Mutations in an antibody Fv modelled against a bacterial XRE family regulator

The target is a bacterial XRE family transcriptional regulator.

Target sequence: MPSKLIPAVAETVKSLRKSSGLTQEELAAAAELDRTYISGIERGVRNVSLSSIEKLSNALSMTLPDFFDELRNVLIQRDAD

Starting Fv, numbered sequentially along each chain: VH: EVQLVQSGAEVKKPGASVKVSCKASGYTENQNWVYWVRQAPGQGLEWIGEIHILISKTNFNEKFKSRATLTVDTSTSTAYLELSSLRSEDTAVYYCARGLFLSYWGQGTLVTVSS VL: DIQMTQSPSSLSASVGDRVTITCKASQNIDRNLAWFQQKPGKAPKGLIRSANILQSGVPSRFSGSGSGTDFTLTISSLQPEDFATYYCQQKNEIPMTFGQGTKVEIK

Modelled complex:
């Protein structure tokens, strides 16, 4: 079966970044990650690490529970499609 | 738990400027944006702009861009909105908010602009 | 700019009633829709984010639904503390915009 989690994380990060009004470069700077790593996550071609999720959540002004609530919502929506 | 405390009410004449402060206390992790929203008497909510604490990026409603200045003093955990060239239609309660989804709000600051 | 239009502008209801408020966006905002409650003389309070995710501490009688352009806030059984004005808000693009508000009054 195709991966469900990698594309759901991609959609979640991209959606939250847009809601923040941040470019990929600005999110990368705020999270102390490389822009290419952010781009790879959002394109669904990178398996994001747990520590990177923490950095991204903080840079996106999200608590970890709130970030996972958003991811859960995306997974539910994608299963319905 | 975050608390946002804003400066007191202001009365200004047309053409003057006002500077509203918003001091955060408590845990502010994961609250990198400070949002400014106003509400004219009997009216709805209008976004003025926002400032990112870490990278100092600002985004403005174009309506206010030429007259509004947003700053942050990290040493005192205080954000500021300065609005210049005031007109009577700028009479409103001015709110600061924090969190990506504007989860935390200050108590509001009434700015009255009258001759 | 994305215009947010709420319906109705006001309504009268009794404690225990089911209340439904709608919000229509002038263009697709995906699920980037929040709901706020505001009581007179007070700052707004966040109720719902991302169309249907309840904010912390918000009673379960509040729920949200919708995506794209059409969104709904539902209060399943209205309580005395729920008489307030409700605003929808989009953050899909700058400028962030709010609906004009829906005042829920006691009947």
């Amino acid at each position: 079966m195709p991966s469900k989690l990698i594309p759901a994380v991609a959609e979640t990060v991209k959606s939250l970044r847009k809601s923040s009004g941040l470019t990929q470069e600005e999110l990368a700077a705020a999270a102390e990650l490389d822009r290419t790593y952010i781009s790879g996550i959002e394109r669904g071609v990178r398996n994001v690490s747990l520590s990177s999720i923490e950095k991204l959540s903080n840079a996106l002004s999200m608590t970890l529970p709130d970030f996972f609530d958003e991811l859960r919502n995306v997974l539910i929506q994608r299963d319905a499609d | 738990e975050v608390q946002l405390v804003q400066s007191g009410a202001e009365v200004k004449k047309p053409g003057a400027s006002v500077k509203v402060s918003c001091k955060a206390s408590g845990y502010t992790e994961n609250q990198n944006w400070v949002y400014w929203v106003r509400q004219a008497p009997g009216q709805g909510l209008e976004w003025i702009g926002e400032i990112h604490i870490l990278i100092s990026k600002t985004n403005f409603n174009e309506k206010f861009k030429s007259r509004a200045t947003l700053t942050v003093d990290t040493s005192t955990s205080t954000a500021y909105l300065e609005l210049s060239s005031l007109r009577s239609e700028d009479t409103a309660v001015y709110y600061c908010a924090r969190g990506l989804f504007l989860s935390y709000w200050g108590q509001g600051t009434l700015v009255t602009v009258s001759s | 700019d994305i215009q947010m239009t709420q319906s109705p502008s006001s309504l009268s209801a009794s404690v225990g009633d089911r209340v439904t408020i709608t919000c229509k966006a002038s263009q697709n905002i995906d699920r980037n829709l929040a709901w706020f409650q505001q009581k007179p003389g007070k700052a707004p309070k966040g109720l719902i984010r991302s169309a249907n995710i309840l904010q912390s501490g918000v009673p379960s009688r509040f729920s949200g639904s919708g995506s794209g352009t059409d969104f709904t806030l539902t209060i399943s059984s209205l309580q005395p503390e729920d008489f307030a004005t409700y605003y929808c808000q989009q953050k899909n693009e700058i400028p962030m915009t709010f609906g004009q508000g829906t005042k829920v009054e006691i009947k």

All structures and binding effects described here come from computation rather than measurement.

The first trial mutates L:isoleucine 94 to arginine, and predicted affinity increases. (H: and L: mark the binder's heavy and light chains; unprefixed residues belong to the target.) The isoleucine, in CDR-L3, has no stable contact, whereas L:Arg94 hydrogen bonds to the backbone of Lys18, Ser19 and Ser20. These residues end a helix, where exposed carbonyls probably suit a long, positively charged donor. This design becomes the current lead.

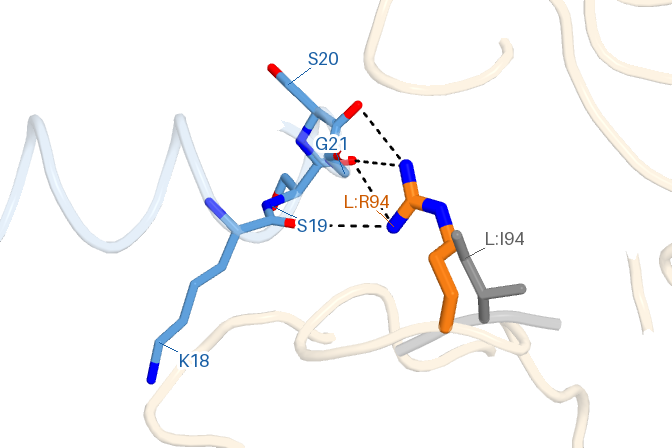
L:Isoleucine 94 to arginine beside Lys18, Ser19, Ser20 and Gly21, with the old side chain gray, the new one orange and target residues blue. Here and below, any dashes link polar atoms that lie close in one sampled model; a bond that most other predictions lack is treated as absent in the text.

Mutating L:isoleucine 53 to threonine is computed to be unfavorable. In CDR-L2, the isoleucine lies against Glu70 and Asn73. Threonine trades that packing for a hydrogen bond to Asn73, while L:Asn52 loses its own bond to that residue. The smaller side chain apparently gives up useful surface for no net polar gain.

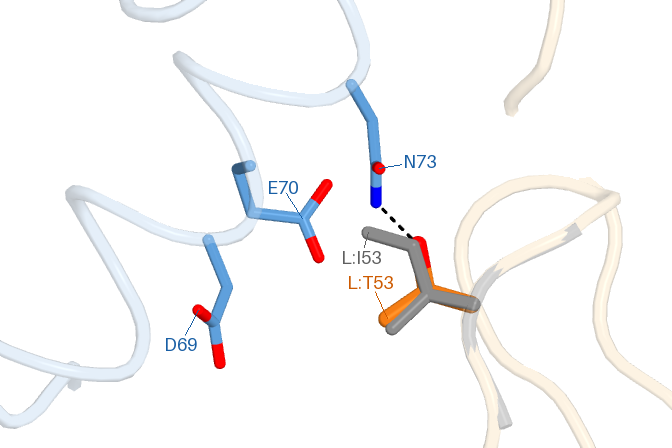
L:Isoleucine 53 to threonine, with Asp69, Glu70 and Asn73.

With H:asparagine 30 changed to tyrosine, predicted affinity is essentially unchanged. The CDR-H1 asparagine rests on Ser61 and Met62. Tyrosine covers Glu54, Asn58, Met62 and Thr63, hydrogen bonds to Glu54, and bonds through its backbone to Asn58 and Met62. The contacts do not explain why this brings no benefit, and the asparagine stays.

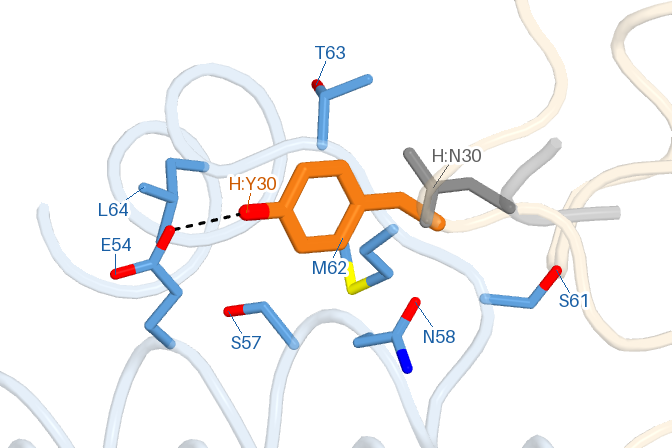
H:Asparagine 30 to tyrosine, with Glu54, Asn58, Met62, Thr63 and nearby residues.

The next trial, L:asparagine 32 to tyrosine, underperforms badly in silico. This CDR-L1 asparagine hydrogen bonds to Ser15 and Ser19, while tyrosine only leans on Ser15. Packing of L:Arg31 on Gln77 and L:Lys91 on Ser19 also disappears. The ring seems to offer too little in return for the polar contacts it removes.

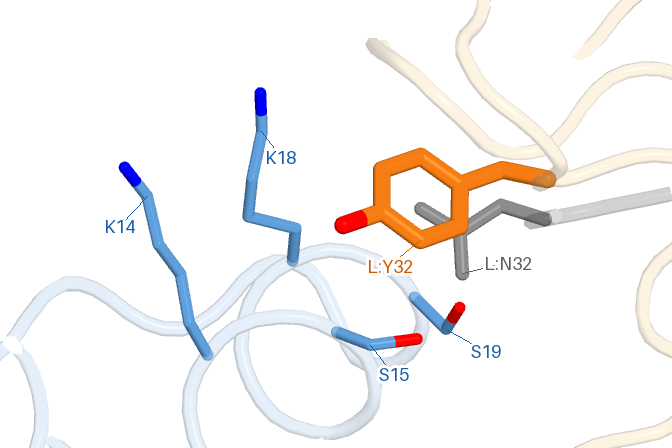
L:Asparagine 32 to tyrosine, with Lys14, Ser15, Lys18 and Ser19.

A variant taking L:arginine 49 to glycine is predicted to bind more weakly. Although a framework residue, the arginine forms salt bridges with Asp66, Asp69 and Glu70 and a hydrogen bond to the Asp66 backbone. Glycine keeps none of these. Other contacts shift, including a new salt bridge from L:Arg31 to Glu70, but they apparently cannot replace a positive charge within this acidic cluster.

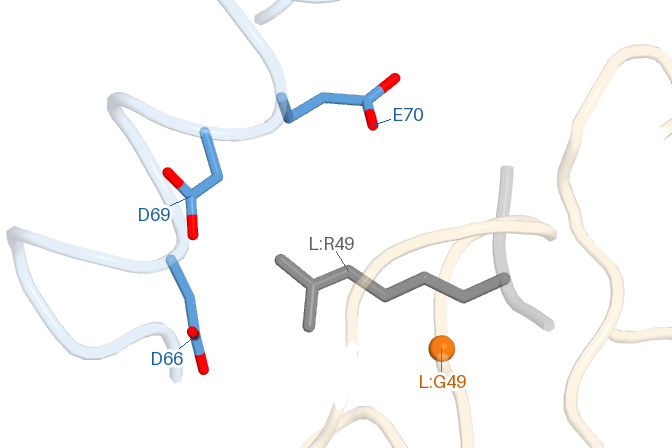
L:Arginine 49 to glycine, with Asp66, Asp69 and Glu70.

Changing L:isoleucine 53 to tryptophan is markedly inferior by the score. The indole lies on Asp69 and Asn73 instead of Glu70 and Asn73, and L:Arg49 loses its salt bridge to Asp66. A bulky ring may disturb the neighboring charge network. Together with the threonine result, this suggests a preference for a medium-sized aliphatic side chain, and L:Ile53 remains.

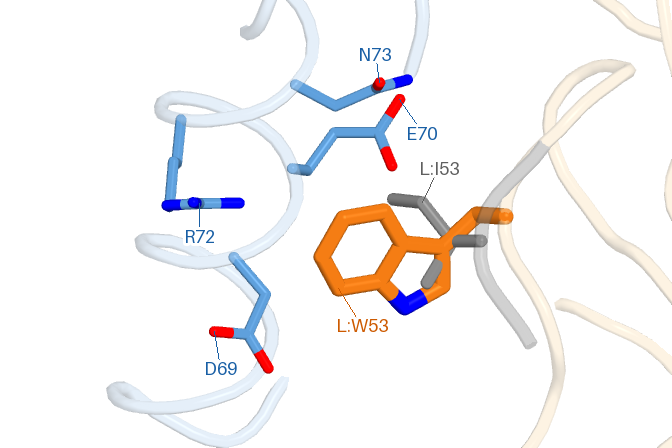
L:Isoleucine 53 to tryptophan, with Asp69, Glu70, Arg72 and Asn73.

In CDR-H3, H:leucine 100 to isoleucine is computed to be about neutral. Leucine touches Ser19, Ser20 and Met62, and its isomer keeps the Ser20 and Met62 contacts. Similar size and hydrophobicity probably matter more than the position of the branch. The current lead retains leucine.

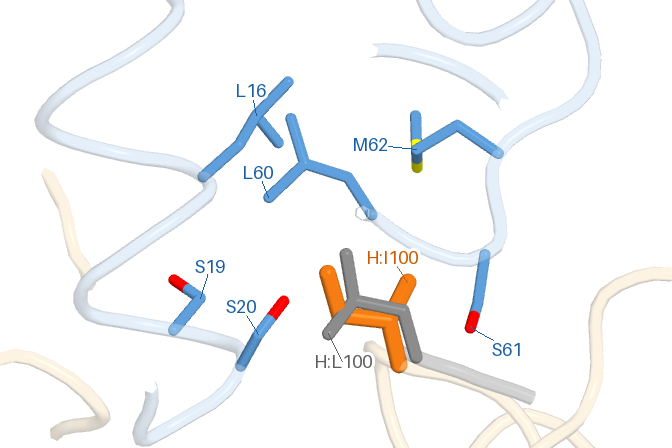
H:Leucine 100 to isoleucine, with Ser19, Ser20, Met62 and nearby residues.

When H:phenylalanine 101 is mutated to glutamine, predicted affinity decreases. This CDR-H3 ring sits against Met62, a favorable type of pairing between an aromatic group and a sulfur-containing side chain. Glutamine leaves the methionine and only grazes Ser19, and L:Arg31 loses contact with Gln77. The missing nonpolar packing is the likely cost.

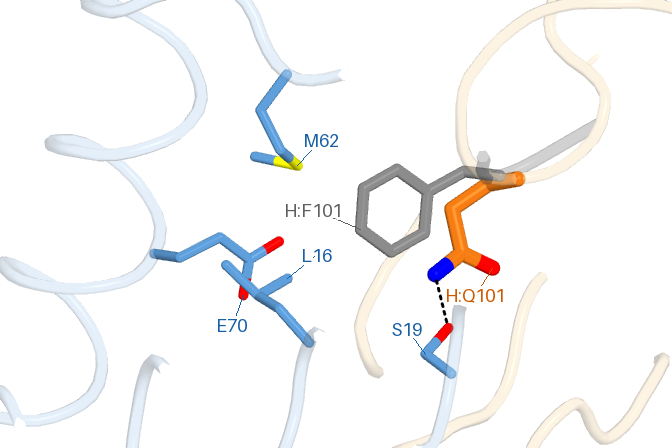
H:Phenylalanine 101 to glutamine, with Leu16, Ser19, Met62 and Glu70.

The trial of L:asparagine 32 to tryptophan outperforms the current lead in silico. The hydrogen bonds to Ser15 and Ser19 give way to packing along Ser15, Leu16 and Ser19. Elsewhere, H:Asn30 gains contacts with Asn58, Met62 and Thr63, while H:Trp33 leaves Ser20. Tyrosine sacrificed the same hydrogen bonds and the same L:Arg31 and L:Lys91 contacts, so the difference may be that the larger indole reaches hydrophobic Leu16. L:Trp32 is carried forward alongside L:Arg94.

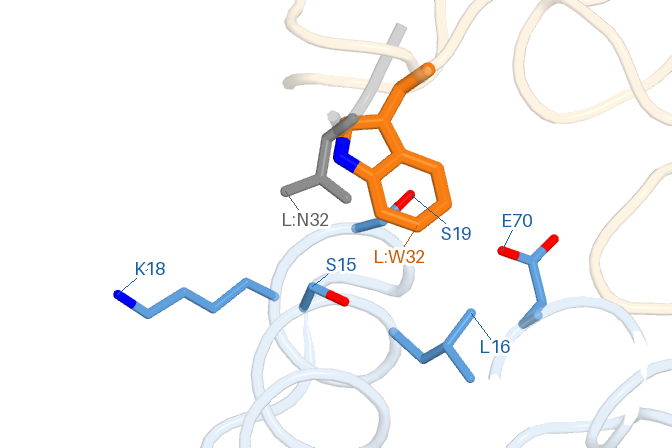
L:Asparagine 32 to tryptophan, with Ser15, Leu16, Lys18, Ser19 and Glu70.

Mutating L:arginine 94 to tyrosine gives a design that is inferior by the score. In the current lead, arginine bonds to the backbone of Ser19 and Ser20. Tyrosine keeps the Ser20 bond and rests on Gly21, while L:Lys91 picks up the Ser19 backbone. Since arginine is favored over both isoleucine and tyrosine, its charge and capacity to donate hydrogen bonds probably matter at this helix end.

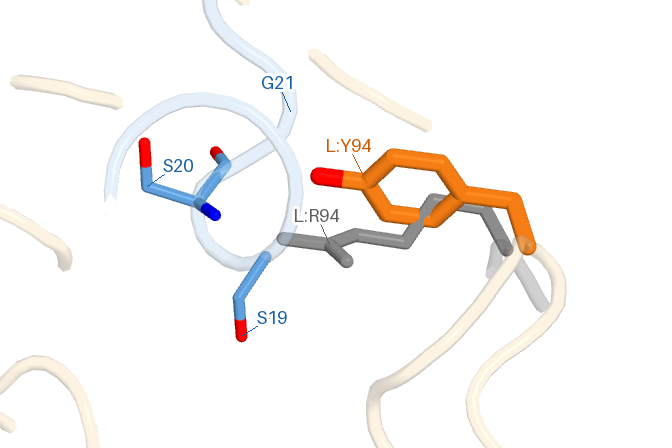
L:Arginine 94 to tyrosine, with Ser19, Ser20 and Gly21.

H:Phenylalanine 101 to tyrosine is computed to be unfavorable. The ring still meets Met62, and the added hydroxyl hydrogen bonds to Glu70, so the contacts alone do not account for the result. One possibility is that shielding the hydroxyl from water costs more than the bond returns. Phenylalanine is kept over both more polar alternatives.

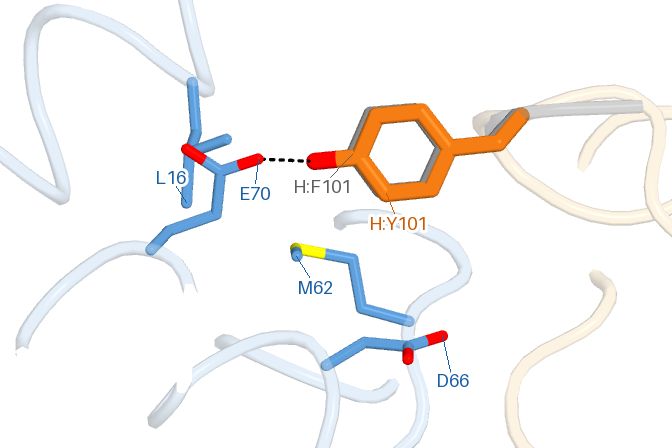
H:Phenylalanine 101 to tyrosine, with Leu16, Met62, Asp66 and Glu70.

With H:tryptophan 33 mutated to leucine, the Fv is predicted to bind more tightly. The CDR-H1 tryptophan lies against Leu22 and Ser61; leucine lies against Ser20 and Ser61 and preserves the backbone hydrogen bond to Ser61. H:His52 now packs against Leu22, and H:Lys57 and H:Asn59 bond to the Gly21 backbone, suggesting that the smaller residue lets CDR-H2 settle closer. This apparently outweighs the lost contacts of H:Leu100 with Met62, L:Arg31 with Ser15 and L:Trp32 with Ser19. H:Leu33 joins the current lead.

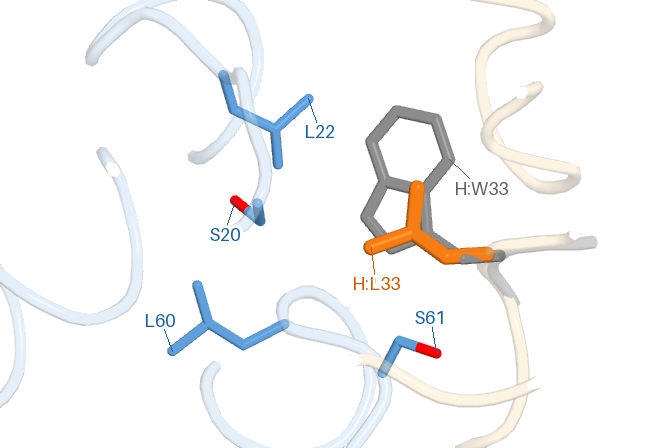
H:Tryptophan 33 to leucine, with Ser20, Leu22, Leu60 and Ser61.

Changing H:glutamine 31 to leucine makes little difference in silico. Either side chain at this CDR-H1 position only brushes Ser61, which probably explains the indifference to polarity. L:Arg94 gains a bond to the Ser20 backbone without evident benefit, and the mutation is not kept.

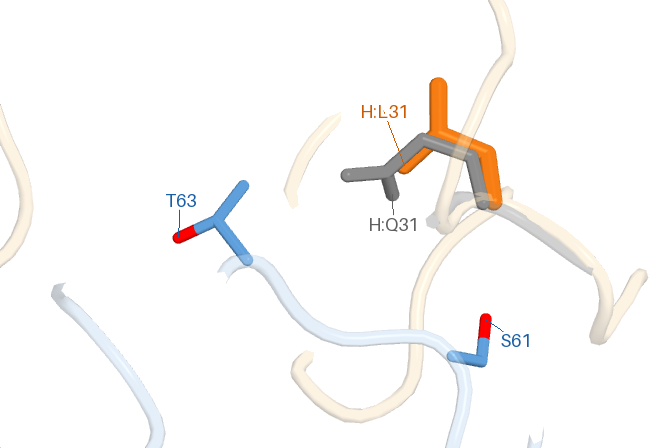
H:Glutamine 31 to leucine, with Ser61 and Thr63.

Predicted affinity decreases on mutating H:histidine 52 to asparagine. The CDR-H2 histidine both packs against Leu22 and hydrogen bonds to the Ala59 backbone. Asparagine makes only marginal contact with either, and H:Asn59 loses its bond to Gly21. The shorter amide seems unable to match the imidazole's combination of reach and flat surface.

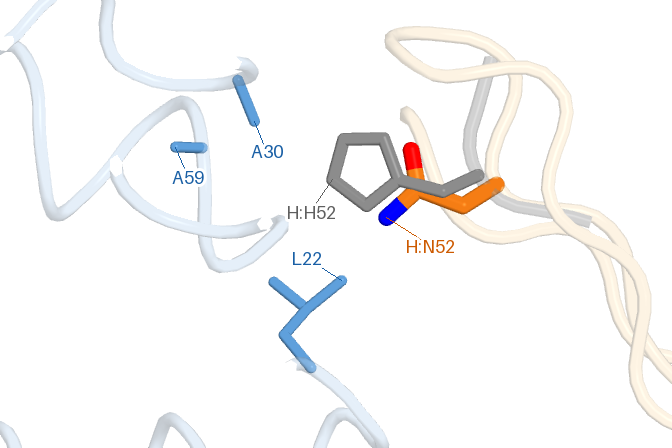
H:Histidine 52 to asparagine, with Leu22, Ala30 and Ala59.

H:Glycine 99 to alanine leaves the computed result much as it was. Before and after, this CDR-H3 position has only a glancing contact with Ser61. The added methyl appears to be tolerated without filling useful space, so glycine stays.

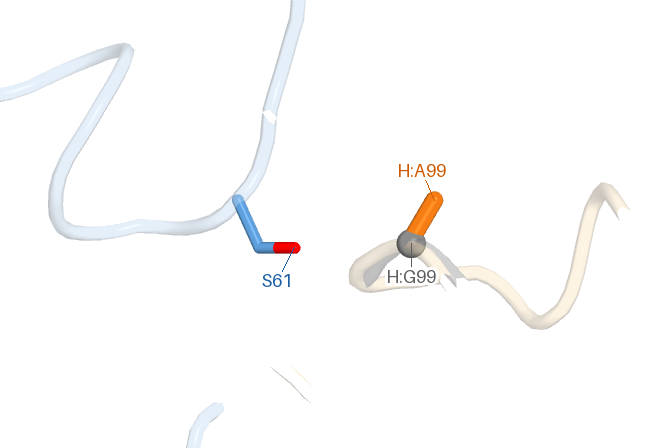
H:Glycine 99 to alanine, with Ser61.

The best design overall carries L:Arg94, L:Trp32 and H:Leu33. It is far superior to the starting Fv by the score, and its interface is modelled with confidence.

Final Fv: VH: EVQLVQSGAEVKKPGASVKVSCKASGYTENQNLVYWVRQAPGQGLEWIGEIHILISKTNFNEKFKSRATLTVDTSTSTAYLELSSLRSEDTAVYYCARGLFLSYWGQGTLVTVSS VL: DIQMTQSPSSLSASVGDRVTITCKASQNIDRWLAWFQQKPGKAPKGLIRSANILQSGVPSRFSGSGSGTDFTLTISSLQPEDFATYYCQQKNERPMTFGQGTKVEIK

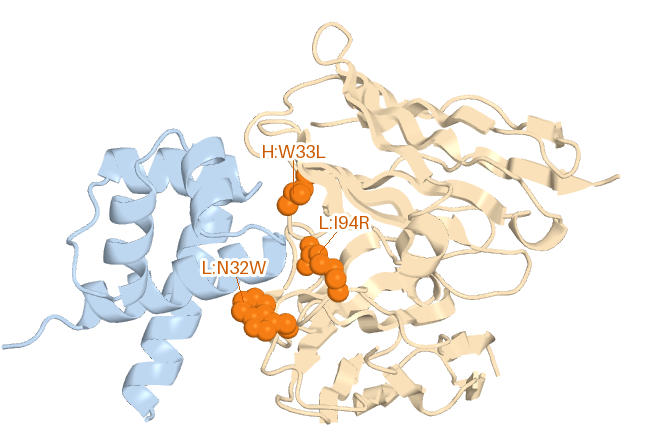
The final complex, with the target pale blue, the binder pale orange and side chains that differ from the start as orange spheres.

For this target, the predictions favor positive charge in two places: L:Arg49 against Asp66, Asp69 and Glu70, and L:Arg94 at the helix end around Ser19. They favor nonpolar side chains of well-matched size, with tryptophan at L:32 over Ser15 and Leu16, isoleucine at L:53 against Glu70 and Asn73, phenylalanine at H:101 on Met62, and leucine or isoleucine at H:100. Leucine at H:33 appears to leave room for H:His52 to meet Leu22 and Ala59. The modelled interface also includes a salt bridge from H:Lys57 to Glu26 and hydrogen bonds from H:Asn32 to Asn58, though neither residue was varied. The substitutions tried at H:30, H:31 and H:99 offer no predicted gain. The predictions argue against removing either arginine, placing tyrosine at L:32, using threonine or tryptophan at L:53, adding polarity at H:101, or shortening H:His52 to asparagine.